Student: One glutamate stands out on a helix of this target, a type II toxin-antitoxin system RelE/ParE family toxin from Alphaproteobacteria. The target sequence is: MKPYRVRYRPQAEADLDAIHDWLANVASTSRADAYVDQIIAHCDSFADLPHRGTMRDDLAPGLRTTPWRKRLTIGFRVFEEVREVAVVFIAWRGRNIDDIAELD

The starting nanobody is: DVQLVESGGGLVNPGGSLRLSCAASGRAFEESTMGWFRQAPGKEREFVVAINSKEFIVDAVSLEGRFTISRDNAKNTVYLQINSLRPEDTAVYYCASDPKSGYFGLSLEELYDYWGQGTLVTVSS

Here is the predicted structure of the unmutated complex.
């Protein structure tokens, strides 16, 4: 069985950039880098368990969402024929310094 | 200085496949971000797909996963596999490079300092 591959849509890239910019401004570039690395590592893990999360066809056809660290919602789709996971967006509902503290 | 040479373009039938190659020379390829863009006749150049040094991949939502990027650091080459070709995929395809690896801006033309001359892909009707 082939593993899934994880890919990011430009909106998800822009979401990561916005998260990084905010954290770099309110904390440090080093903390922002570490947090973004953890988000990417988590999303990359979808390759192993791609059918996780909640189906949200009410928002968009084929969309799945999963929470991470209280304040993030990651939206993604699974394409079975090509065995890909597309990360569509990373919704961050706050500018909470506590998310930085969870980088341990 | 980085030099980029694309190859593999040509005339194909709808539903067919092509593999484009982009050979890079000069700076250390394995540290770079590589991107593919395309420009159809009469249109602005648009982002297709990019890959950074850590295999982080960003692709355009409008292409429905039909475009697959890969890199071979031993050959200093990035590839673009194009499947299920459609007439609207007819364009000049450009390889682009940013010598610094990162996670941001991969879809933006202004990230890339180095560009190839392009290779023409024509999908017949």
């Amino acid at each position: 069985m082939k593993p899934y591959r994880v890919r990011y849509r430009p909106q998800a890239e822009a979401d990561l950039d916005a998260i990084h910019d905010w954290l770099a401004n309110v904390a440090s570039t080093s903390r922002a880098d570490a947090y973004v690395d953890q988000i990417i590592a988590h999303c990359d893990s979808f390759a192993d368990l791609p059918h996780r999360g909640t189906m949200r066809d009410d928002l968009a056809p084929g969309l799945r969402t999963t929470p991470w660290r209280k304040r993030l919602t990651i939206g993604f789709r699974v394409f079975e024929e090509v065995r890909e996971v597309a990360v569509v967006f990373i919704a961050w509902r706050g500018r909470n310094i506590d998310d930085i503290a969870e980088l341990d | 200085d980085v030099q980029l040479v694309e190859s593999g373009g040509g005339l194909v039938n709808p539903g067919g496949s092509l593999r484009l190659s982009c050979a890079a020379s000069g700076r250390a390829f394995e540290e770079s971000t590589m991107g593919w863009f395309r420009q159809a006749p009469g249109k602005e150049r648009e982002f297709v797909v990019a890959i950074n040094s850590k295999e982080f991949i960003v692709d355009a939502v409008s292409l429905e996963g039909r475009f697959t990027i890969s890199r071979d650091n031993a050959k200093n080459t990035v590839y673009l596999q194009i499947n299920s070709l459609r007439p609207e995929d007819t364009a000049v395809y450009y390889c682009a490079s940013d010598p610094k690896s990162g996670y941001f801006g991969l879809s933006l033309e202004e990230l890339y300092d180095y560009w190839g001359q392009g290779t023409l892909v024509t999908v017949s009707s």

How does it meet that glutamate?

Tutor: The target's Glu13 takes hydrogen bonds from the binder's CDR3, through the backbone of Gly105 and Leu106 and through Ser107. Nearby, CDR2 pairs with the target strand carrying Arg7 and Tyr8. Numbering is sequential along each chain, not by an antibody scheme. All structures and outcomes here are computed predictions, not measurements.

Student: How do the binder swaps isoleucine 57 to glutamine and phenylalanine 104 to leucine affect the bound state?

Tutor: It is predicted to be greatly destabilised, with no reliable pose. In the starting design, Ile57 rests on the target's Arg7 and bonds backbone to backbone with Tyr8, while Phe104 covers Leu16, Asp17, His20 and Val36. Leucine may be too small for that patch, but either swap could be responsible.

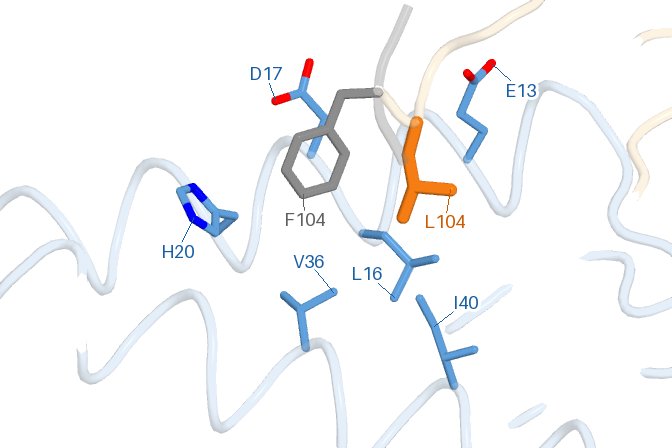
Phenylalanine 104 to leucine, overlaid on the earlier pose near Leu16, His20 and Val36, with the old side chain gray, the new one orange and target residues blue. Throughout, dashed lines are the polar contacts of just the one model drawn; the text follows the consensus of the predictions, so the two can differ.

Student: Would you expect phenylalanine 56 to methionine, with valine 58 to alanine, to help engagement?

Tutor: No, the pair should hinder it badly, and the model cannot place this mutant with confidence. Phe56 normally lies against the target's Tyr8, Leu16 and Ile40, and Val58 against Tyr8, Pro10 and Glu13. Together the swaps probably strip too much hydrophobic surface from CDR2.

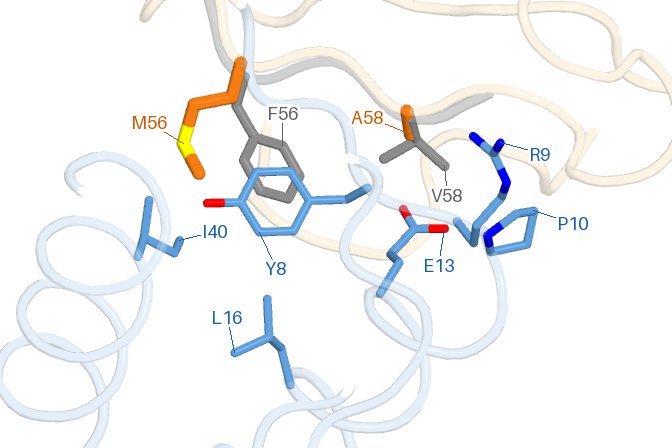
Phenylalanine 56 to methionine and valine 58 to alanine, overlaid on the earlier pose near the target's Tyr8, Pro10, Leu16 and Ile40.

Student: Characterise the effect of phenylalanine 104 to glutamine plus serine 107 to glycine.

Tutor: Very unfavourable: predicted binding suffers, and no dependable pose emerges. Glutamine puts a polar amide where a ring covered the target's Leu16 and Val36. Glycine lacks the side chain with which Ser107 meets Pro10 and Glu13. Either loss could matter.

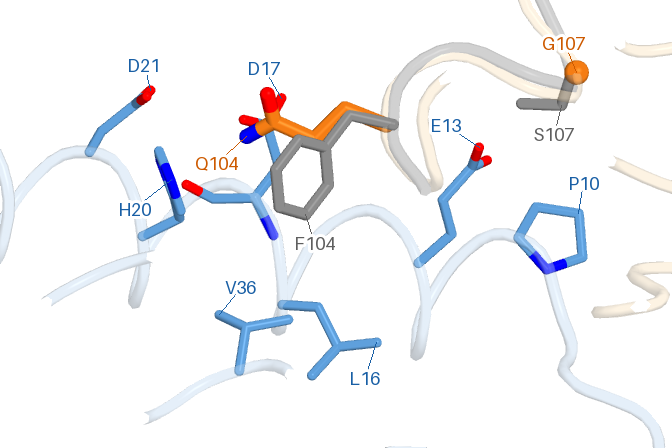
Phenylalanine 104 to glutamine and serine 107 to glycine, overlaid on the earlier pose near the target's Pro10, Glu13, Leu16 and His20.

Student: Leucine 108 to lysine would impair recognition. True?

Tutor: Not true; predicted recognition improves greatly, and this becomes the best design so far. Neither residue makes lasting contact with the target from this CDR3 position, so the contacts don't explain the gain. Lysine might suit solvent exposure better, or offset the binder's neighbouring glutamates.

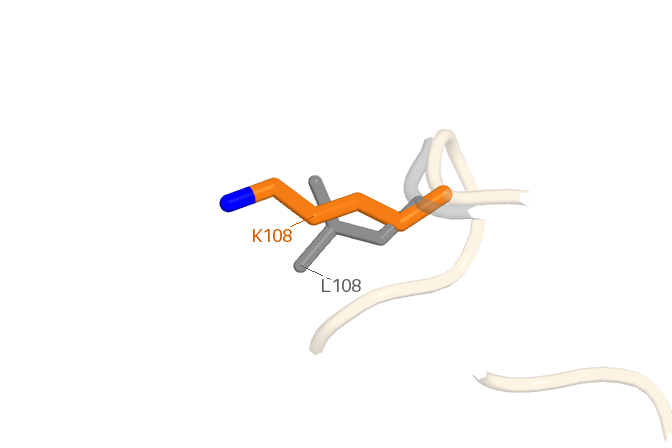
Leucine 108 to lysine, with no target residue close enough to draw.

Student: Keeping Lys108, would phenylalanine 104 to tyrosine and serine 107 to phenylalanine help or hurt?

Tutor: Hurt, by the prediction. Tyr104 still meets the target's Leu16, Asp17 and His20 but loses Val36. Phe107 leans on Pro10 and Glu13 without serine's hydrogen bond. Each swap gives something up, so I can't divide the blame.

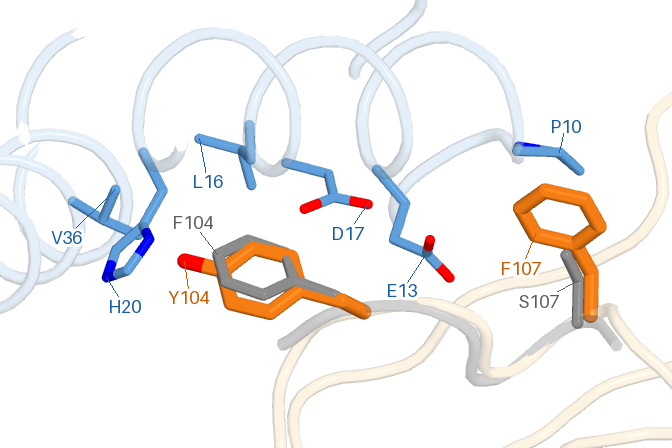
Phenylalanine 104 to tyrosine and serine 107 to phenylalanine, near the target's Pro10, Glu13, His20 and Val36.

Student: How do tyrosine 103 to proline and serine 107 to isoleucine alter the interaction?

Tutor: The predicted interaction is sharply diminished, leaving no trustworthy pose. In the best design so far, Tyr103 covers the target's Val36 and Ile40 and hydrogen-bonds to Asp37. Proline removes that ring and may distort CDR3, while isoleucine has no hydroxyl to offer Glu13.

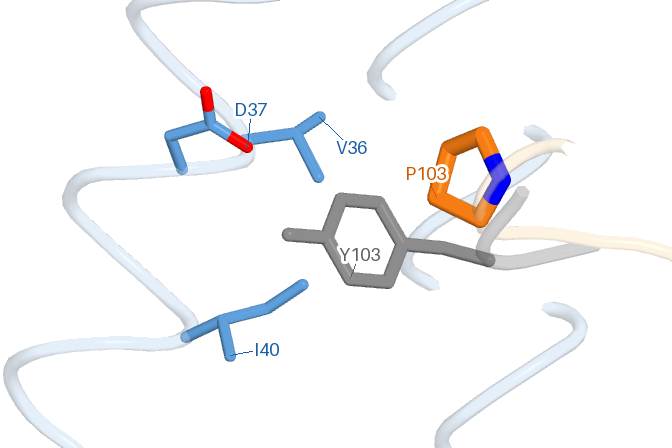
Tyrosine 103 to proline, near the target's Val36, Asp37 and Ile40.

Student: What impact does aspartate 59 to tyrosine have on the bound state?

Tutor: The modelled complex is strongly destabilised. Tyr59 keeps the backbone bond to the target's Tyr8 and still touches Arg7, but aspartate's salt bridges to Arg7 and Arg9 vanish. Those apparently outweigh any repulsion between Asp59 and the target's nearby Glu84.

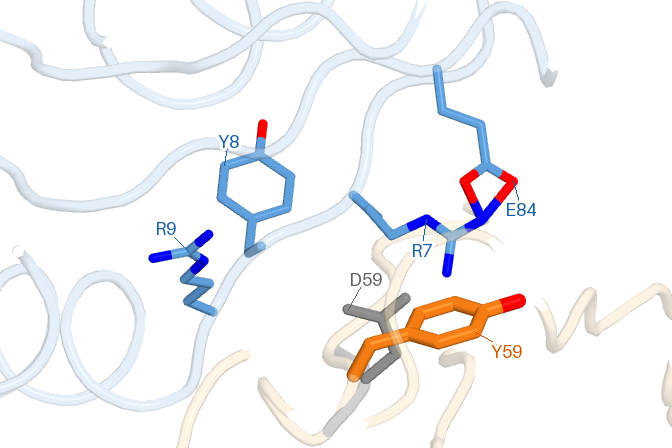
Aspartate 59 to tyrosine, near the target's Arg7, Tyr8, Arg9 and Glu84.

Student: Should phenylalanine 56 to isoleucine, with leucine 106 to histidine, help engagement?

Tutor: No, they are expected to hinder it. Ile56 holds the target's Tyr8 and Ile40 but falls short of Leu16. His106 keeps its backbone bond to Glu13 and adds hydrogen bonding and packing there, and Ser107 gains a backbone bond too. Extra contacts with Glu13 evidently don't guarantee a better mutant.

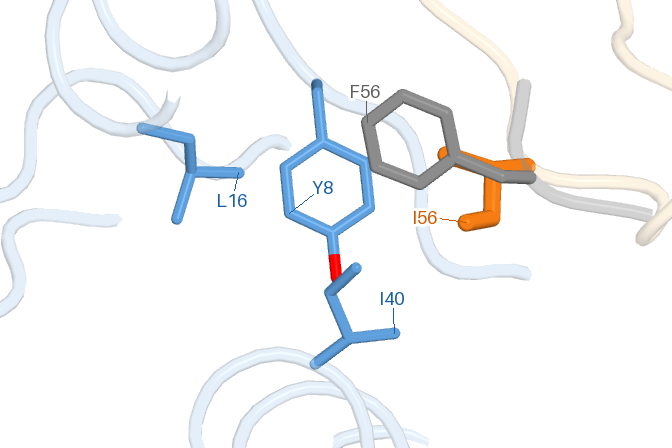
Phenylalanine 56 to isoleucine, near the target's Tyr8, Leu16 and Ile40.

Student: How would you characterise glycine 105 to lysine together with leucine 111 to serine?

Tutor: Favourable: predicted binding improves, making this the best design so far. Lys105 preserves the backbone bond to the target's Glu13 and adds a salt bridge to Asp17, while Ser107 gains a backbone bond to Glu13. Position 111 has no regular target contact either way. The salt bridge is a plausible cause, though neither swap is tested alone.

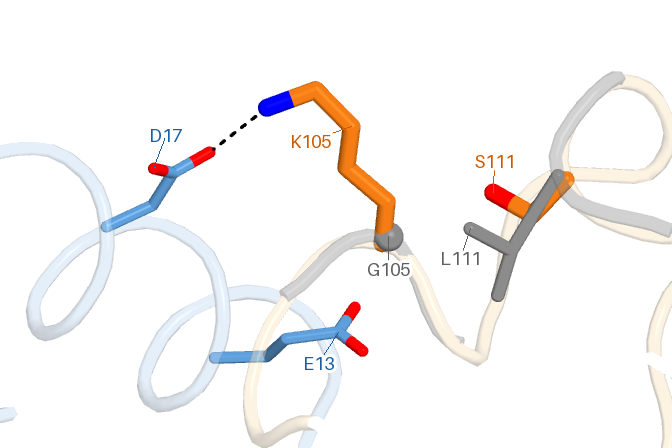
Glycine 105 to lysine and leucine 111 to serine, with the target's Glu13 and Asp17.

Student: With those carried forward, is it true that leucine 106 to phenylalanine impairs recognition?

Tutor: True, predicted recognition is impaired. Phe106 keeps the backbone bond and presses against the target's Glu13, and Tyr103 picks up a hydrogen bond to Asp37. However, Ser107 loses its hold on both Pro10 and Glu13, suggesting that the ring displaces its neighbour.

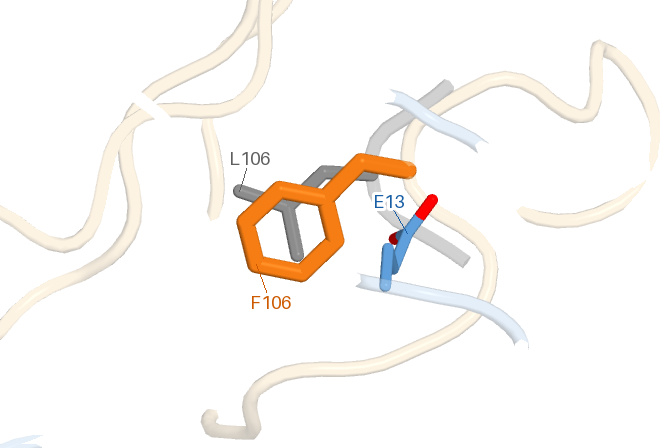
Leucine 106 to phenylalanine, beside the target's Glu13.

Student: Would serine 107 to methionine help or hurt?

Tutor: It is predicted to hurt a great deal. Met107 still touches the target's Pro10, but the hydrogen bonds from this position to Glu13 disappear. The binder's Val58 also loses Tyr8 and Pro10, and its framework Val61 loses Arg9. A long side chain here seems to lever the surfaces apart.

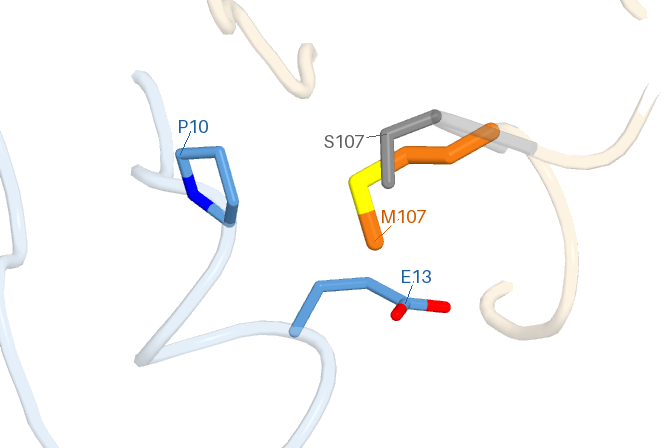
Serine 107 to methionine, near the target's Pro10 and Glu13.

Student: State how serine 53 to alanine and lysine 54 to arginine alter the interaction.

Tutor: They leave the predicted interaction essentially unaltered, so neither is kept. Both original CDR2 residues lack persistent target contacts. Ala53 makes none either, and Arg54 only grazes the target's Asp37.

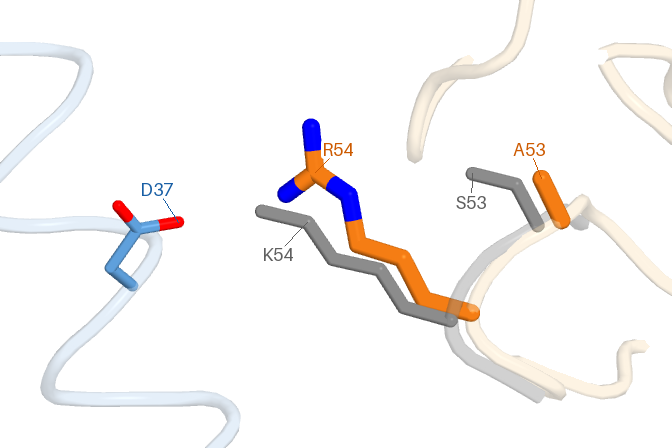
Serine 53 to alanine and lysine 54 to arginine, with the target's Asp37.

Student: And the impact of lysine 54 to arginine alone on the bound state?

Tutor: The modelled bound state is about as stable as before, and lysine stays. This time arginine forms no lasting target contact. Exchanging positive side chains at the edge of the site seems to matter little.

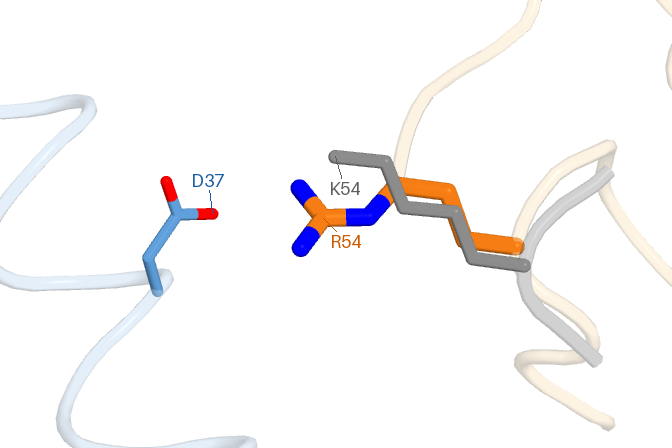
Lysine 54 to arginine, with the target's Asp37.

Student: Would you expect glutamate 55 to arginine and aspartate 98 to arginine to help engagement?

Tutor: Yes, they should help, and this mutant becomes the best design so far. Neither position holds a contact with the target before or after, although Tyr103 regains packing against the target's Val36. Replacing acids with bases might suit a site bearing Glu13, Asp17 and Asp37, but that is an inference about the pair.

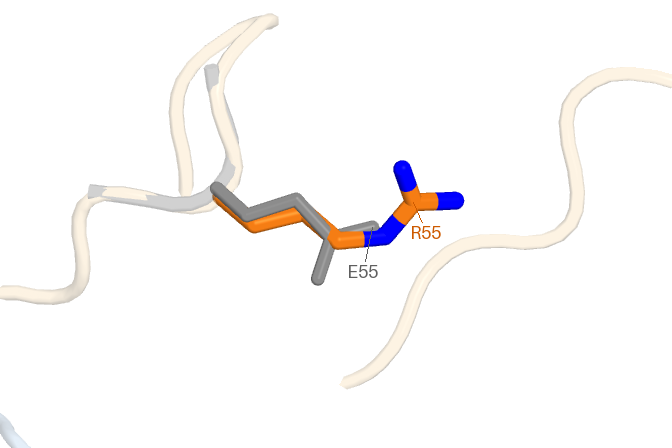
Glutamate 55 to arginine, with no target residue close enough to draw.

Student: Keeping both arginines, characterise phenylalanine 56 to methionine on its own.

Tutor: Unfavourable: predicted binding suffers. Like isoleucine, methionine retains the target's Tyr8 and Ile40 but misses Leu16, and a hydrogen bond gained between Tyr103 and Asp37 doesn't compensate. The broad ring appears to span this hydrophobic patch better.

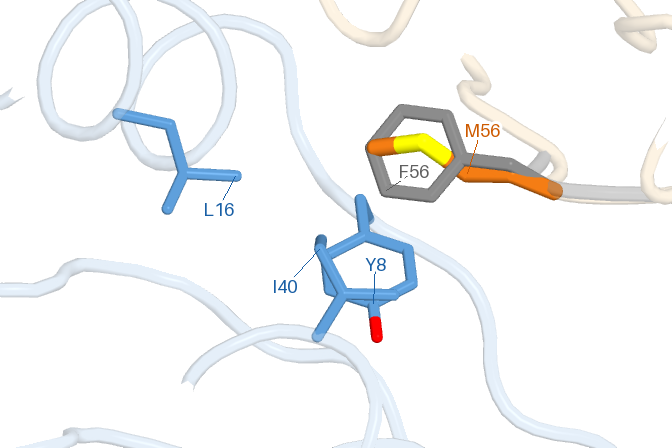
Phenylalanine 56 to methionine, near the target's Tyr8, Leu16 and Ile40.

Student: Phenylalanine 104 to asparagine would impair recognition. True?

Tutor: True, according to the model. Asn104 merely brushes the target's Glu13 and Asp17, giving up the ring's packing across Leu16, Asp17, His20 and Val36. It is probably too short and polar to cover that surface.

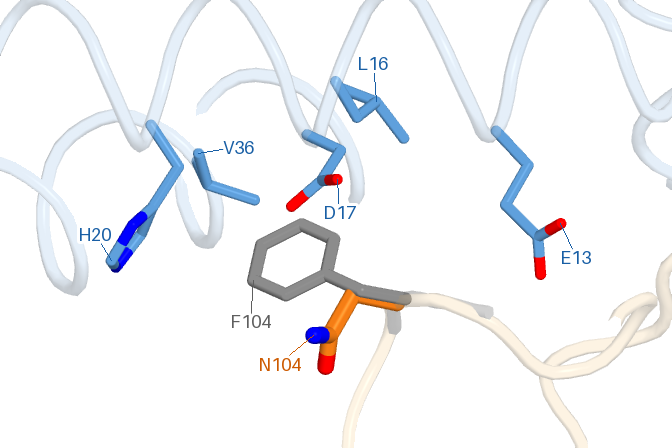
Phenylalanine 104 to asparagine, near the target's Glu13, Leu16, Asp17, His20 and Val36.

Student: Does tyrosine 103 to leucine help or hurt?

Tutor: It hurts the predicted interaction. Leucine keeps the target's Ile40 but loses Val36, and it cannot make tyrosine's occasional hydrogen bond to Asp37. Reach seems to count here as well as hydrophobicity.

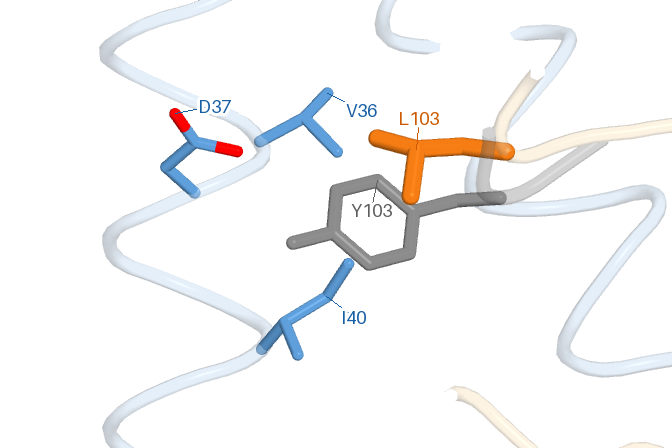
Tyrosine 103 to leucine, near the target's Val36, Asp37 and Ile40.

Student: How do phenylalanine 56 to tyrosine and aspartate 59 to glutamine change the interaction?

Tutor: It is predicted to be severely diminished, with no convincing placement of the binder. Neutral glutamine cannot form salt bridges with the target's Arg7 and Arg9, echoing the earlier swap at 59. Tyrosine also brings a hydroxyl to the hydrophobic patch around Leu16 and Ile40, so both may contribute.

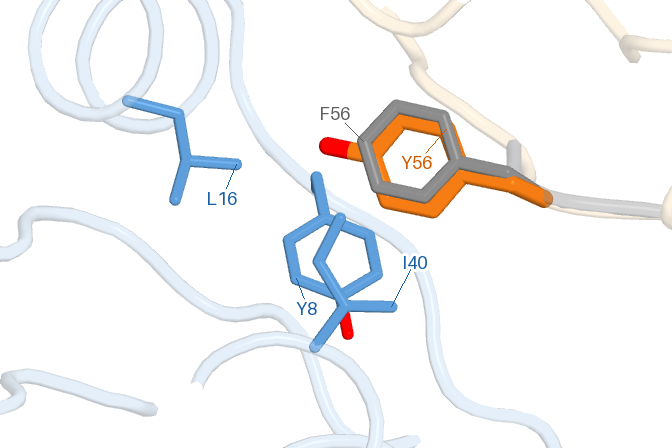
Phenylalanine 56 to tyrosine, overlaid on the earlier pose near the target's Tyr8, Leu16 and Ile40.

Student: Which design comes out best overall?

Tutor: The one carrying Arg55, Arg98, Lys105, Lys108 and Ser111. It has a confidently modelled interface and is predicted to bind far better than the start. Its sequence is: DVQLVESGGGLVNPGGSLRLSCAASGRAFEESTMGWFRQAPGKEREFVVAINSKRFIVDAVSLEGRFTISRDNAKNTVYLQINSLRPEDTAVYYCASRPKSGYFKLSKEESYDYWGQGTLVTVSS

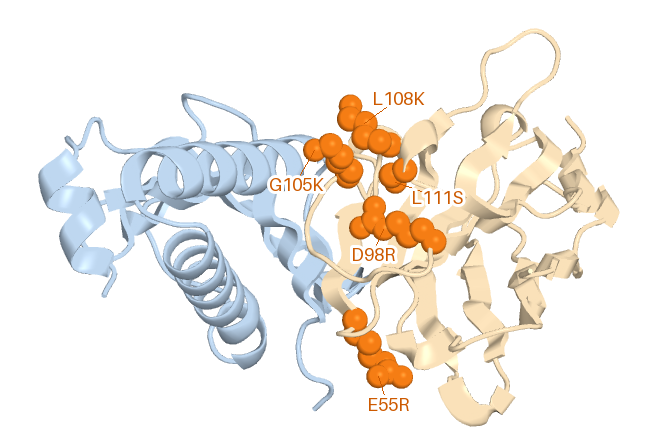
The whole final complex, with the target pale blue, the binder pale orange and side chains that differ from the start as orange spheres.

Student: What does this target want from a binder?

Tutor: The predictions favour the binder's Phe56 and Phe104 over the hydrophobic surface around the target's Leu16, with Tyr103 spanning Val36 and Ile40. They favour an acid at binder position 59, facing Arg7 and Arg9, and backbone pairing from 57 and 59 to Tyr8, with Val58 and framework Phe47 against Pro10.

Around the target's Glu13, they favour backbone bonds from binder positions 105 to 107, with leucine at 106 and a small serine at 107. Lysine at 105 can reach Asp17. Outside the direct contacts, they favour lysine at 108 and, as a pair, arginines at 55 and 98, for uncertain reasons. They argue against shrinking the aromatic side chains, neutralising Asp59, or crowding positions 106 and 107.